Reshaping a minibinder for a nucleoside diphosphate kinase-like protein

The target is an Actinomycetes protein containing a nucleoside diphosphate kinase-like domain, and the sequence used may be only one domain of it. Its site is a mostly helical surface where leucines and prolines lie among charged side chains.

Target sequence: MATLDWSTLTRSQTKRDLYARETYFREGLCDAEEALGAGGLATVLRDTALLMVKPDGLAAGKLPPVLEYLTEHGFTPVAVREFRFQPFHWRELWRYQLTSATLDRLAVNESLLGAGPALFLLLRGEPGHELPGTVRLSTLKGSATLEAQKPGTLRSLLGQPNRVLSYVHVADEPADLLRELGLLFDVPARRALLDSLACGALTAQDKDALDQALERFAAPTRSLASADALSRVAESVAAAAPGPAAESARHALQRMERGERIGWRAFLADLDAAGACPERWDLAVLGTYFIVYDEPGHPKVLANPEPESWKSDAGF

Starting binder, 68 residues: MSDDDDFDSPESERDREDDADDDGGSSSGDPSTPEEEARRERRRSRARMRKVYGPIYEKIRAALRRRR

Predicted starting complex, target first:
């Protein structure tokens, strides 16, 4: 515990207890201290935020409106990198939230998060705000749960189609930013990002990465509409060999057309047995609409962030 | 989180903007309407984006116009 002031990193005792023992957080903190200096770490970290435009966000052409929103709310990119999820990345990134997920939800994640690149951003927020940059951006990001989205939040403005296709990820608190740097990047890459943060402006490499991302992803490259994915997957099933698996897959598609949720892993098994080969992207998108997301009786380990805990003396 | 899967989560309506130089507009001392305040804020936002992104801004701006 020593000299670290955890109240500047998280207002969750559970998060503190978990992260203090994690190699991800410990390595992220160590490298941040080396890059920023002990005196600079607290100041810089407080104003820093982390946002990733996920593969669905890039594919839907959401990068330009994300960049506009960030600028409108006082966030400036100071590092930019293309990122590709490996299977363990998303499992560890959301380790303490995915405890509530169904196995079908995990199967959809497997297909979706590796289907294309993401864009990782470190951001500088305006100094002097009452909230840390992470906490402020997490509030501005808004809920993935459509019924809970507040007007004017980023996800509301982007037109999020369902709970899984949420377009962006942000670190919720300063502790999460450090943990995620330690998790997502090896030592050389993490240190380069922290050096860019210390400089406080985009490098030529960062500008090239952003320019390339805009060249590829400023406009939609894939449909995220359930009807389009359903139509293309149905074509693959219709082209497959007749038999019990193809019939079962067809029945599942008919249920999806009626808005029903289906057993996703069983559907995937039927597709495989029938020899149907839909495009990975269409299959991933379809799965996001028609599964049960939450496993009854399996709570998240970490609660949602509570921005009010960061506002001084307002709590009674 | 119920609303915070991390996949998680919260969305937009775009404002119409023109490319004309409109800096002469509402610089008088009169109280401004909500629409005039929004338009002035959009101009400031565009200026900030040009400052942050430099030449890359034209790609961003072109893409934003196409979304209208």
């Amino acid at each position: 515990m020593a000299t670290l002031d955890w109240s500047t990193l998280t207002r969750s005792q559970t998060k503190r207890d978990l992260y203090a023992r994690e190699t991800y957080f410990r390595e992220g903190l160590c490298d941040a201290e080396e890059a920023l200096g002990a005196g600079g770490l607290a100041t810089v970290l407080r104003d820093t935020a982390l946002l990733m435009v996920k593969p669905d966000g890039l594919a839907a052409g959401k990068l330009p409106p994300v960049l506009e929103y960030l600028t409108e709310h006082g966030f400036t990119p100071v590092a930019v990198r293309e990122f590709r999820f490996q299977p363990f990345h998303w499992r560890e990134l959301w380790r303490y939230q995915l405890t509530s997920a169904t196995l079908d939800r995990l199967a959809v994640n497997e297909s979706l998060l590796g289907a294309g690149p993401a864009l990782f951003l470190l951001l500088r927020g305006e100094p002097g705000h009452e909230l840390p940059g992470t906490v402020r951006l997490s509030t501005l990001k808004g809920s993935a749960t459509l019924e809970a989205q507040k007007p004017g939040t980023l996800r509301s403005l982007l037109g999020q189609p369902n709970r899984v296709l949420s377009y962006v990820h942000v670190a919720d608190e300063p502790a999460d930013l450090l943990r995620e740097l330690g998790l997502l990047f090896d030592v050389p890459a993490r240190r380069a990002l922290l050096d860019s943060l210390a400089c406080g402006a985009l490098t030529a490499q960062d500008k090239d990465a952003l320019d390339q991302a805009l060249e590829r992803f400023a406009a939609p490259t894939r449909s995220l509409a359930s009807a389009d994915a359903l139509s293309r997957v149905a074509e693959s099933v219709a082209a497959a060999a007749p038999g019990p698996a193809a019939e079962s897959a067809r029945h599942a598609l008919q249920r999806m057309e009626r808005g029903e949720r289906i057993g996703w892993r069983a559907f995937l098994a039927d597709l495989d047995a029938a020899g149907a080969c839909p495009e990975r992207w269409d299959l991933a998108v379809l799965g996001t609409y028609f599964i049960v997301y939450d496993e009854p009786g399996h709570p998240k380990v970490l609660a949602n962030p509570e921005p009010e805990s960061w506002k001084s003396d307002a709590g009674f | 989180m119920s609303d915070d899967d991390d996949f998680d989560s919260p969305e937009s309506e775009r404002d119409r903007e023109d490319d004309a130089d409109d800096d002469g507009g509402s610089s008088s001392g009169d109280p401004s309407t909500p629409e005039e305040e929004a338009r002035r804020e959009r101009r400031r936002s565009r200026a900030r984006m040009r400052k942050v992104y430099g030449p890359i801004y034209e790609k961003i701006r072109a893409a934003l116009r196409r979304r209208r």

Binder residues Met49, Tyr53, Ile56, Ile60 and Leu64, on the second and third helices, together cover a nonpolar patch that includes target Pro64, Leu67, Leu210 and Leu214. Every structure and every shift in binding described here is computed, and none has been checked by experiment. Each variant is made from, and compared with, the best design so far, called the parent.

Variant 1 changes isoleucine 56 to leucine and arginine 67 to glutamine. Ile56 rests against target Lys207 and Leu210, while Arg67 touches target Pro65, hydrogen bonds to the Gly61 backbone and lies near Lys62. The result is a predicted gain, and this variant becomes the parent. Leu56 contacts target Leu210 and Asp211, and Gln67 hydrogen bonds to the target backbone at both Gly61 and Ala218. As the binder shifts, its Arg68 forms a salt bridge with target Glu68. The neutral amide may relieve repulsion from Lys62, though neither change is tested alone.

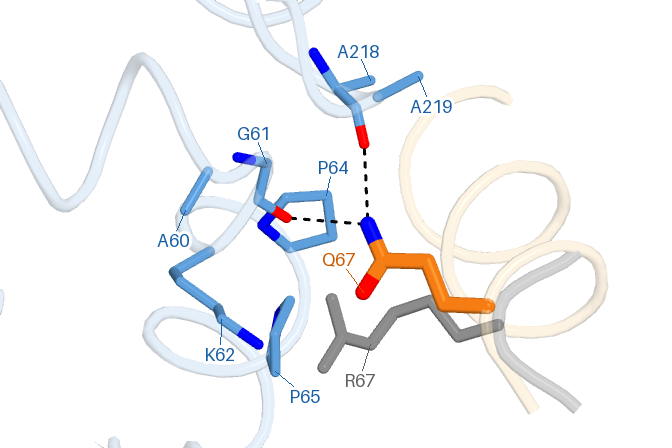
Arginine 67 to glutamine, with the old side chain gray, the new one orange, and target residues including Gly61, Lys62 and Ala218 blue. Here and below, any dashes link polar atoms that lie close in one sampled model; the text follows the consensus of the predictions, so the two can differ.

Variant 2 changes aspartate 3 to glutamate and glutamate 11 to aspartate, both in a loop. Asp3 forms a salt bridge with target Arg155, whereas Glu11 has no lasting contact. Predicted binding is about the same, so the parent stays. Neither new residue holds on to the target, suggesting that the lost bridge contributes little.

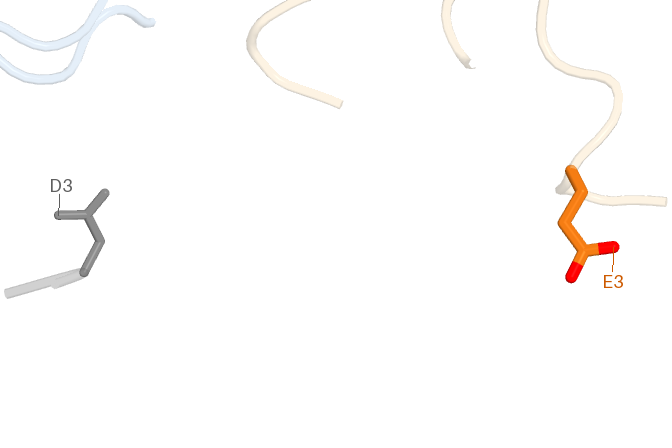
Aspartate 3 to glutamate, with the old binder overlaid on the new pose and no target residue near enough to draw.

Variant 3 changes glutamate 11 to asparagine and glutamate 13 to glutamine, at loop positions without a steady target partner. The model finds it about as likely to bind as the parent, which is retained. Asn11 grazes target Thr139, and Gln13 brushes target Pro151, Gly152 and Thr153, contacts probably too light to matter.

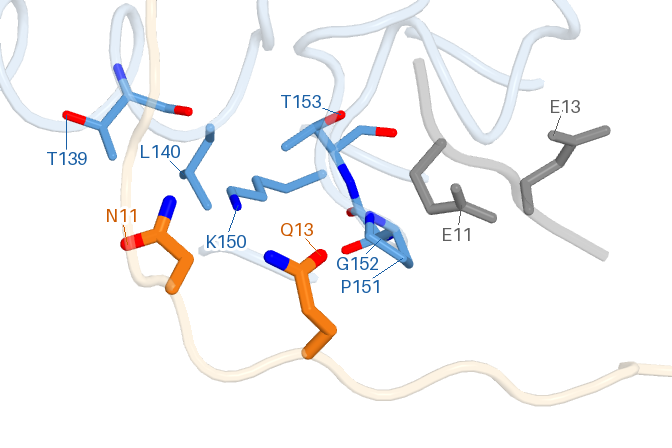
Glutamate 11 to asparagine and glutamate 13 to glutamine, overlaid near target Thr139, Pro151, Gly152 and Thr153.

Variant 4 changes lysine 59 to glutamine and arginine 68 to glycine. Lys59, in the third helix, pairs with target Asp211 and lies against Leu214, while the terminal Arg68 pairs with target Glu68. The changes are predicted to destabilize the complex and are dropped. Gln59 still touches Leu214 but offers Asp211 only a hydrogen bond, and Gly68 has no steady contact. Losing positive partners for these target acids is the likely cause, although the cost cannot be divided between the changes.

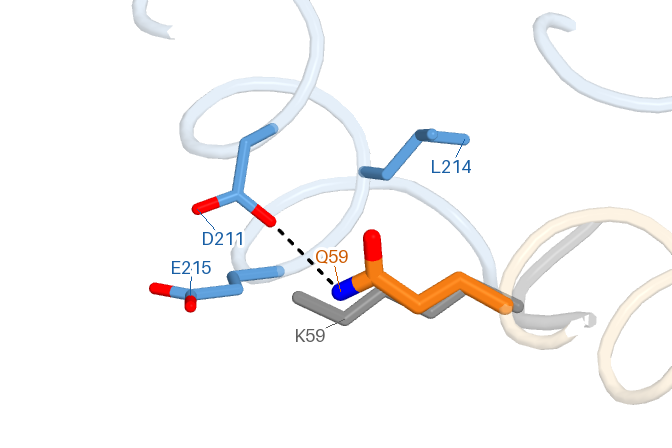
Lysine 59 to glutamine beside target Asp211, Leu214 and Glu215.

Variant 5 changes serine 27 to threonine, glutamate 37 to leucine and valine 52 to isoleucine. Of these, only Val52, in the second helix, has a steady contact, with Thr76 on a target strand. By the model this variant is more likely to bind, and it becomes the parent. Ile52 also meets Thr76, while Thr27 and Leu37 remain unengaged. The larger isoleucine might fit more snugly, but the contacts do not explain the gain or single out its source.

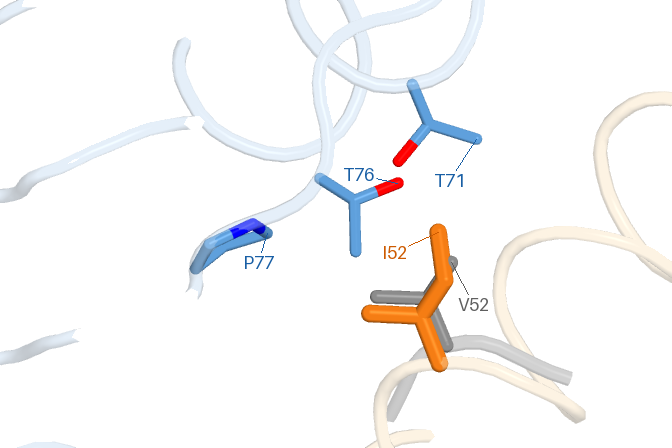
Valine 52 to isoleucine beside target Thr71, Thr76 and Pro77.

Variant 6 changes alanine 20 to glutamate in the first helix, where Ala20 has no regular contact with the target. The prediction hardly moves, and the parent stays. Glu20 finds no partner either, which probably explains why the added charge matters little.

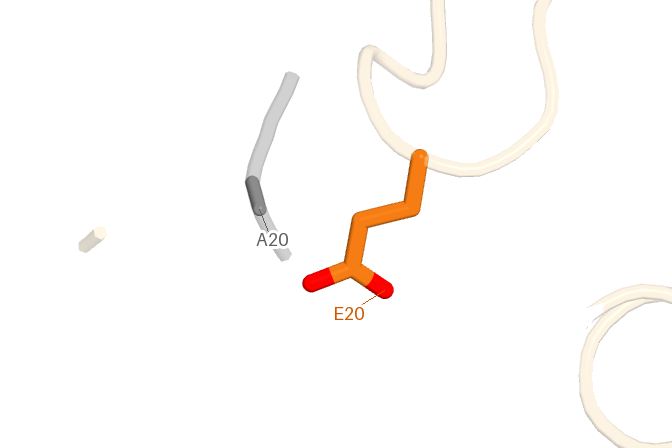
Alanine 20 to glutamate in overlay, with no target residue within drawing range.

Variant 7 changes phenylalanine 7 to leucine and arginine 48 to lysine. Loop residue Phe7 brushes target Pro305, and Arg48, in the second helix, just reaches target Thr71 and Glu72. There is no clear predicted gain or loss, and neither change is kept. Leu7 loses its contact, while Lys48 settles against Thr71 and forms a salt bridge with target Glu126. The effects may be small or may cancel, so a new salt bridge need not signal a better design.

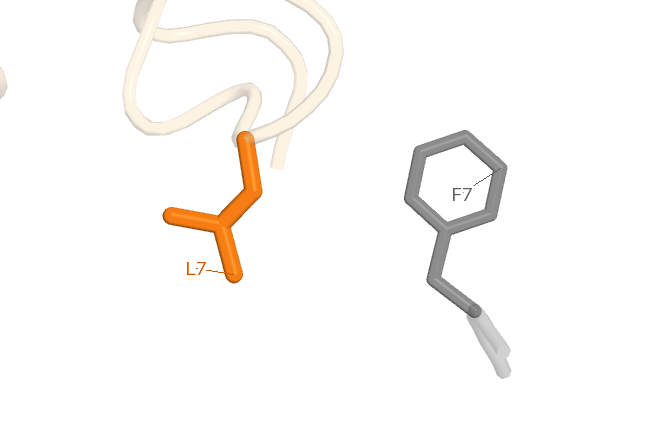
Phenylalanine 7 to leucine in overlay, with no target residue close enough to show.

Variant 8 changes serine 45 to leucine in the second helix. Ser45 only skims target Thr71 and Glu72. This change is predicted to stabilize the complex and passes into the new parent. Leu45 packs against target Glu68, Thr71 and Glu72, and as the sole change it earns the credit. Glutamate and threonine carry nonpolar carbons as well as polar groups, and leucine probably buries surface that serine is too short to cover.

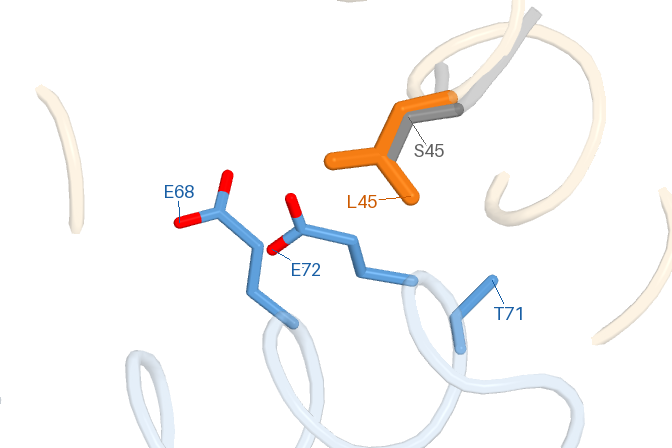
Serine 45 to leucine beside target Glu68, Thr71 and Glu72.

Variant 9 changes serine 32 to threonine at a loop position with no steady target contact. The predicted effect is neutral, leaving the parent in place. Thr32 is likewise unengaged, so its extra methyl group presumably covers nothing on the target.

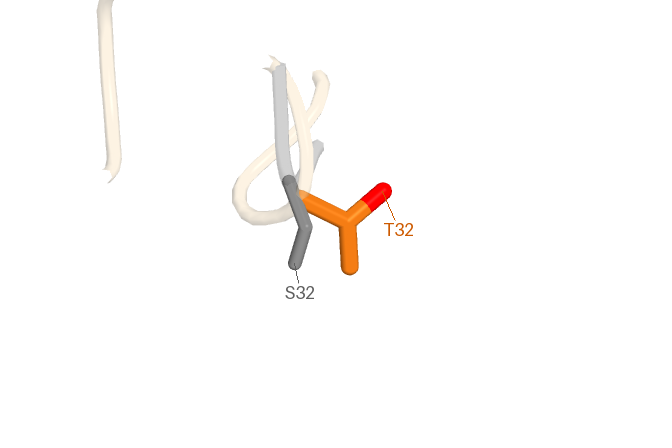
Serine 32 to threonine, with no target residue near enough to draw.

Variant 10 changes glutamate 17 to glutamine and aspartate 19 to leucine, removing two first-helix acids that lack target partners. Modelled binding stays level, and the parent is kept. Neither replacement gains a contact, suggesting that leucine needs a surface within reach to be useful.

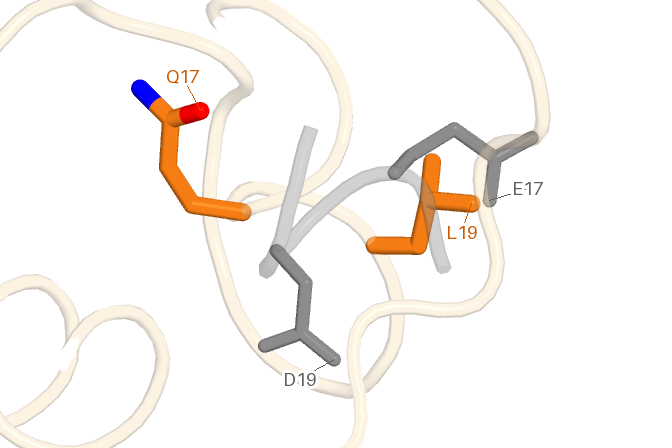
Glutamate 17 to glutamine and aspartate 19 to leucine in overlay, with no target residue in range.

Variant 11 changes arginine 48 to glutamine, isoleucine 60 to glutamate and leucine 64 to phenylalanine. In the parent, Arg48 lies against target Thr71 and hydrogen bonds to its backbone. Ile60 covers target Pro64, Leu67 and Leu214, while binder Leu64 meets target Pro64, Pro65 and Glu68. The predicted loss is large, and the variant is discarded. The binder adopts a different pose, with Gln48 hydrogen bonding to target Asp211, Glu60 touching target Pro65, and Phe64 against target Pro65, Tyr69 and Leu157. Burying a charge among nonpolar groups is costly, making Glu60 a plausible cause, but the bulkier ring and the lost arginine may also contribute.

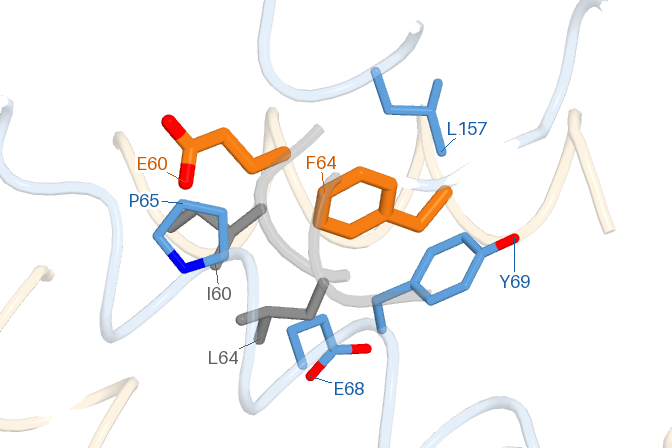
Isoleucine 60 to glutamate and leucine 64 to phenylalanine, overlaid near target Pro65, Glu68, Tyr69 and Leu157.

Variant 12 changes glutamate 11 to phenylalanine, serine 26 to proline and aspartate 30 to proline. All three lie in loops without lasting target contacts. The complex is predicted to be about as stable as before, so the parent stands. The new residues also lack partners, and any stiffening by proline apparently has little bearing on the interface.

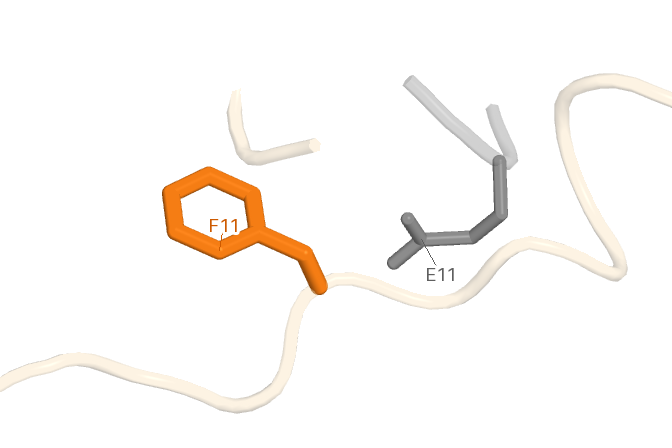
Glutamate 11 to phenylalanine in overlay, with no target residue close enough to draw.

Variant 13 changes aspartate 23 to arginine and serine 28 to aspartate, at loop positions that do not engage the target. Predicted binding is essentially unaltered, and the parent remains. Neither new charge finds a target partner, the likely reason that even a charge reversal is tolerated.

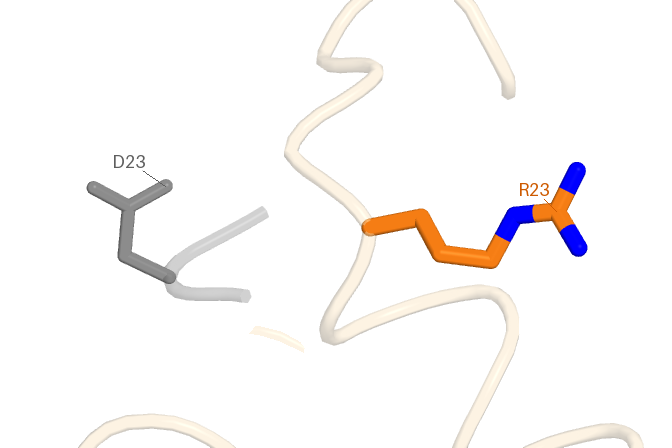
Aspartate 23 to arginine in overlay, with no target residue within range.

Variant 14 changes serine 32 to threonine and alanine 62 to arginine. Neither old residue has a steady target contact. The model shows no clear preference, and the parent is retained. Both replacements stay unengaged, and although Arg62 belongs to the third helix, it probably faces away from the site.

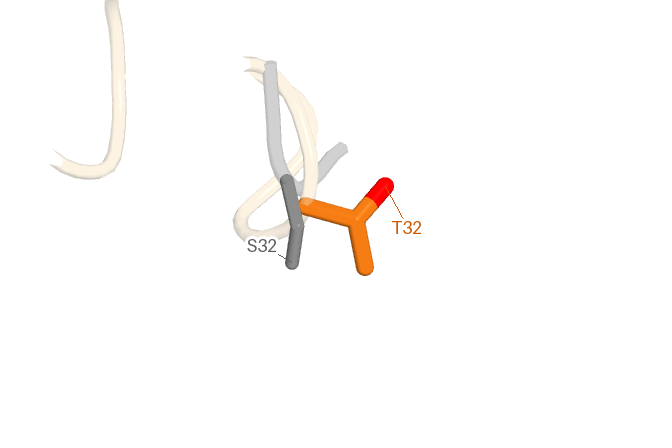
Serine 32 to threonine, with no target residue close enough to appear.

The best design overall is variant 8, a large predicted gain over the start, with a confidently modelled interface. It carries Thr27, Leu37, Leu45, Ile52, Leu56 and Gln67 in place of the original residues.

Final sequence: MSDDDDFDSPESERDREDDADDDGGSTSGDPSTPEELARRERRRLRARMRKIYGPLYEKIRAALRRQR

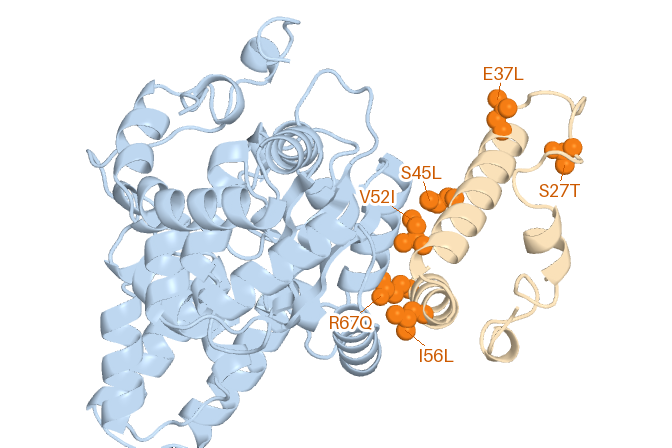
The final complex, with the target pale blue, the binder pale orange and side chains that differ from the start as orange spheres.

The predictions favor a binder that presents a nonpolar face along its second and third helices. Binder Leu45, Met49 and Ile52 gather around target Thr71, while binder Tyr53, Leu56, Ile60, Ala63 and Leu64 cover the target's leucines and prolines. Leucine in place of serine at position 45 has the most direct support. Around this face, the model favors positive side chains at binder positions 59, for target Asp211 and Glu215, and 68, for target Glu68. It also favors a design with a neutral hydrogen bond donor at position 67, and appears to accept arginine or lysine at 48.

Changes confined to the first helix and its flanking loops offer little predicted benefit. The combinations to avoid, by the model, are removing both positive charges at 59 and 68, and placing an acid at 60 together with an aromatic ring at 64 and glutamine at 48.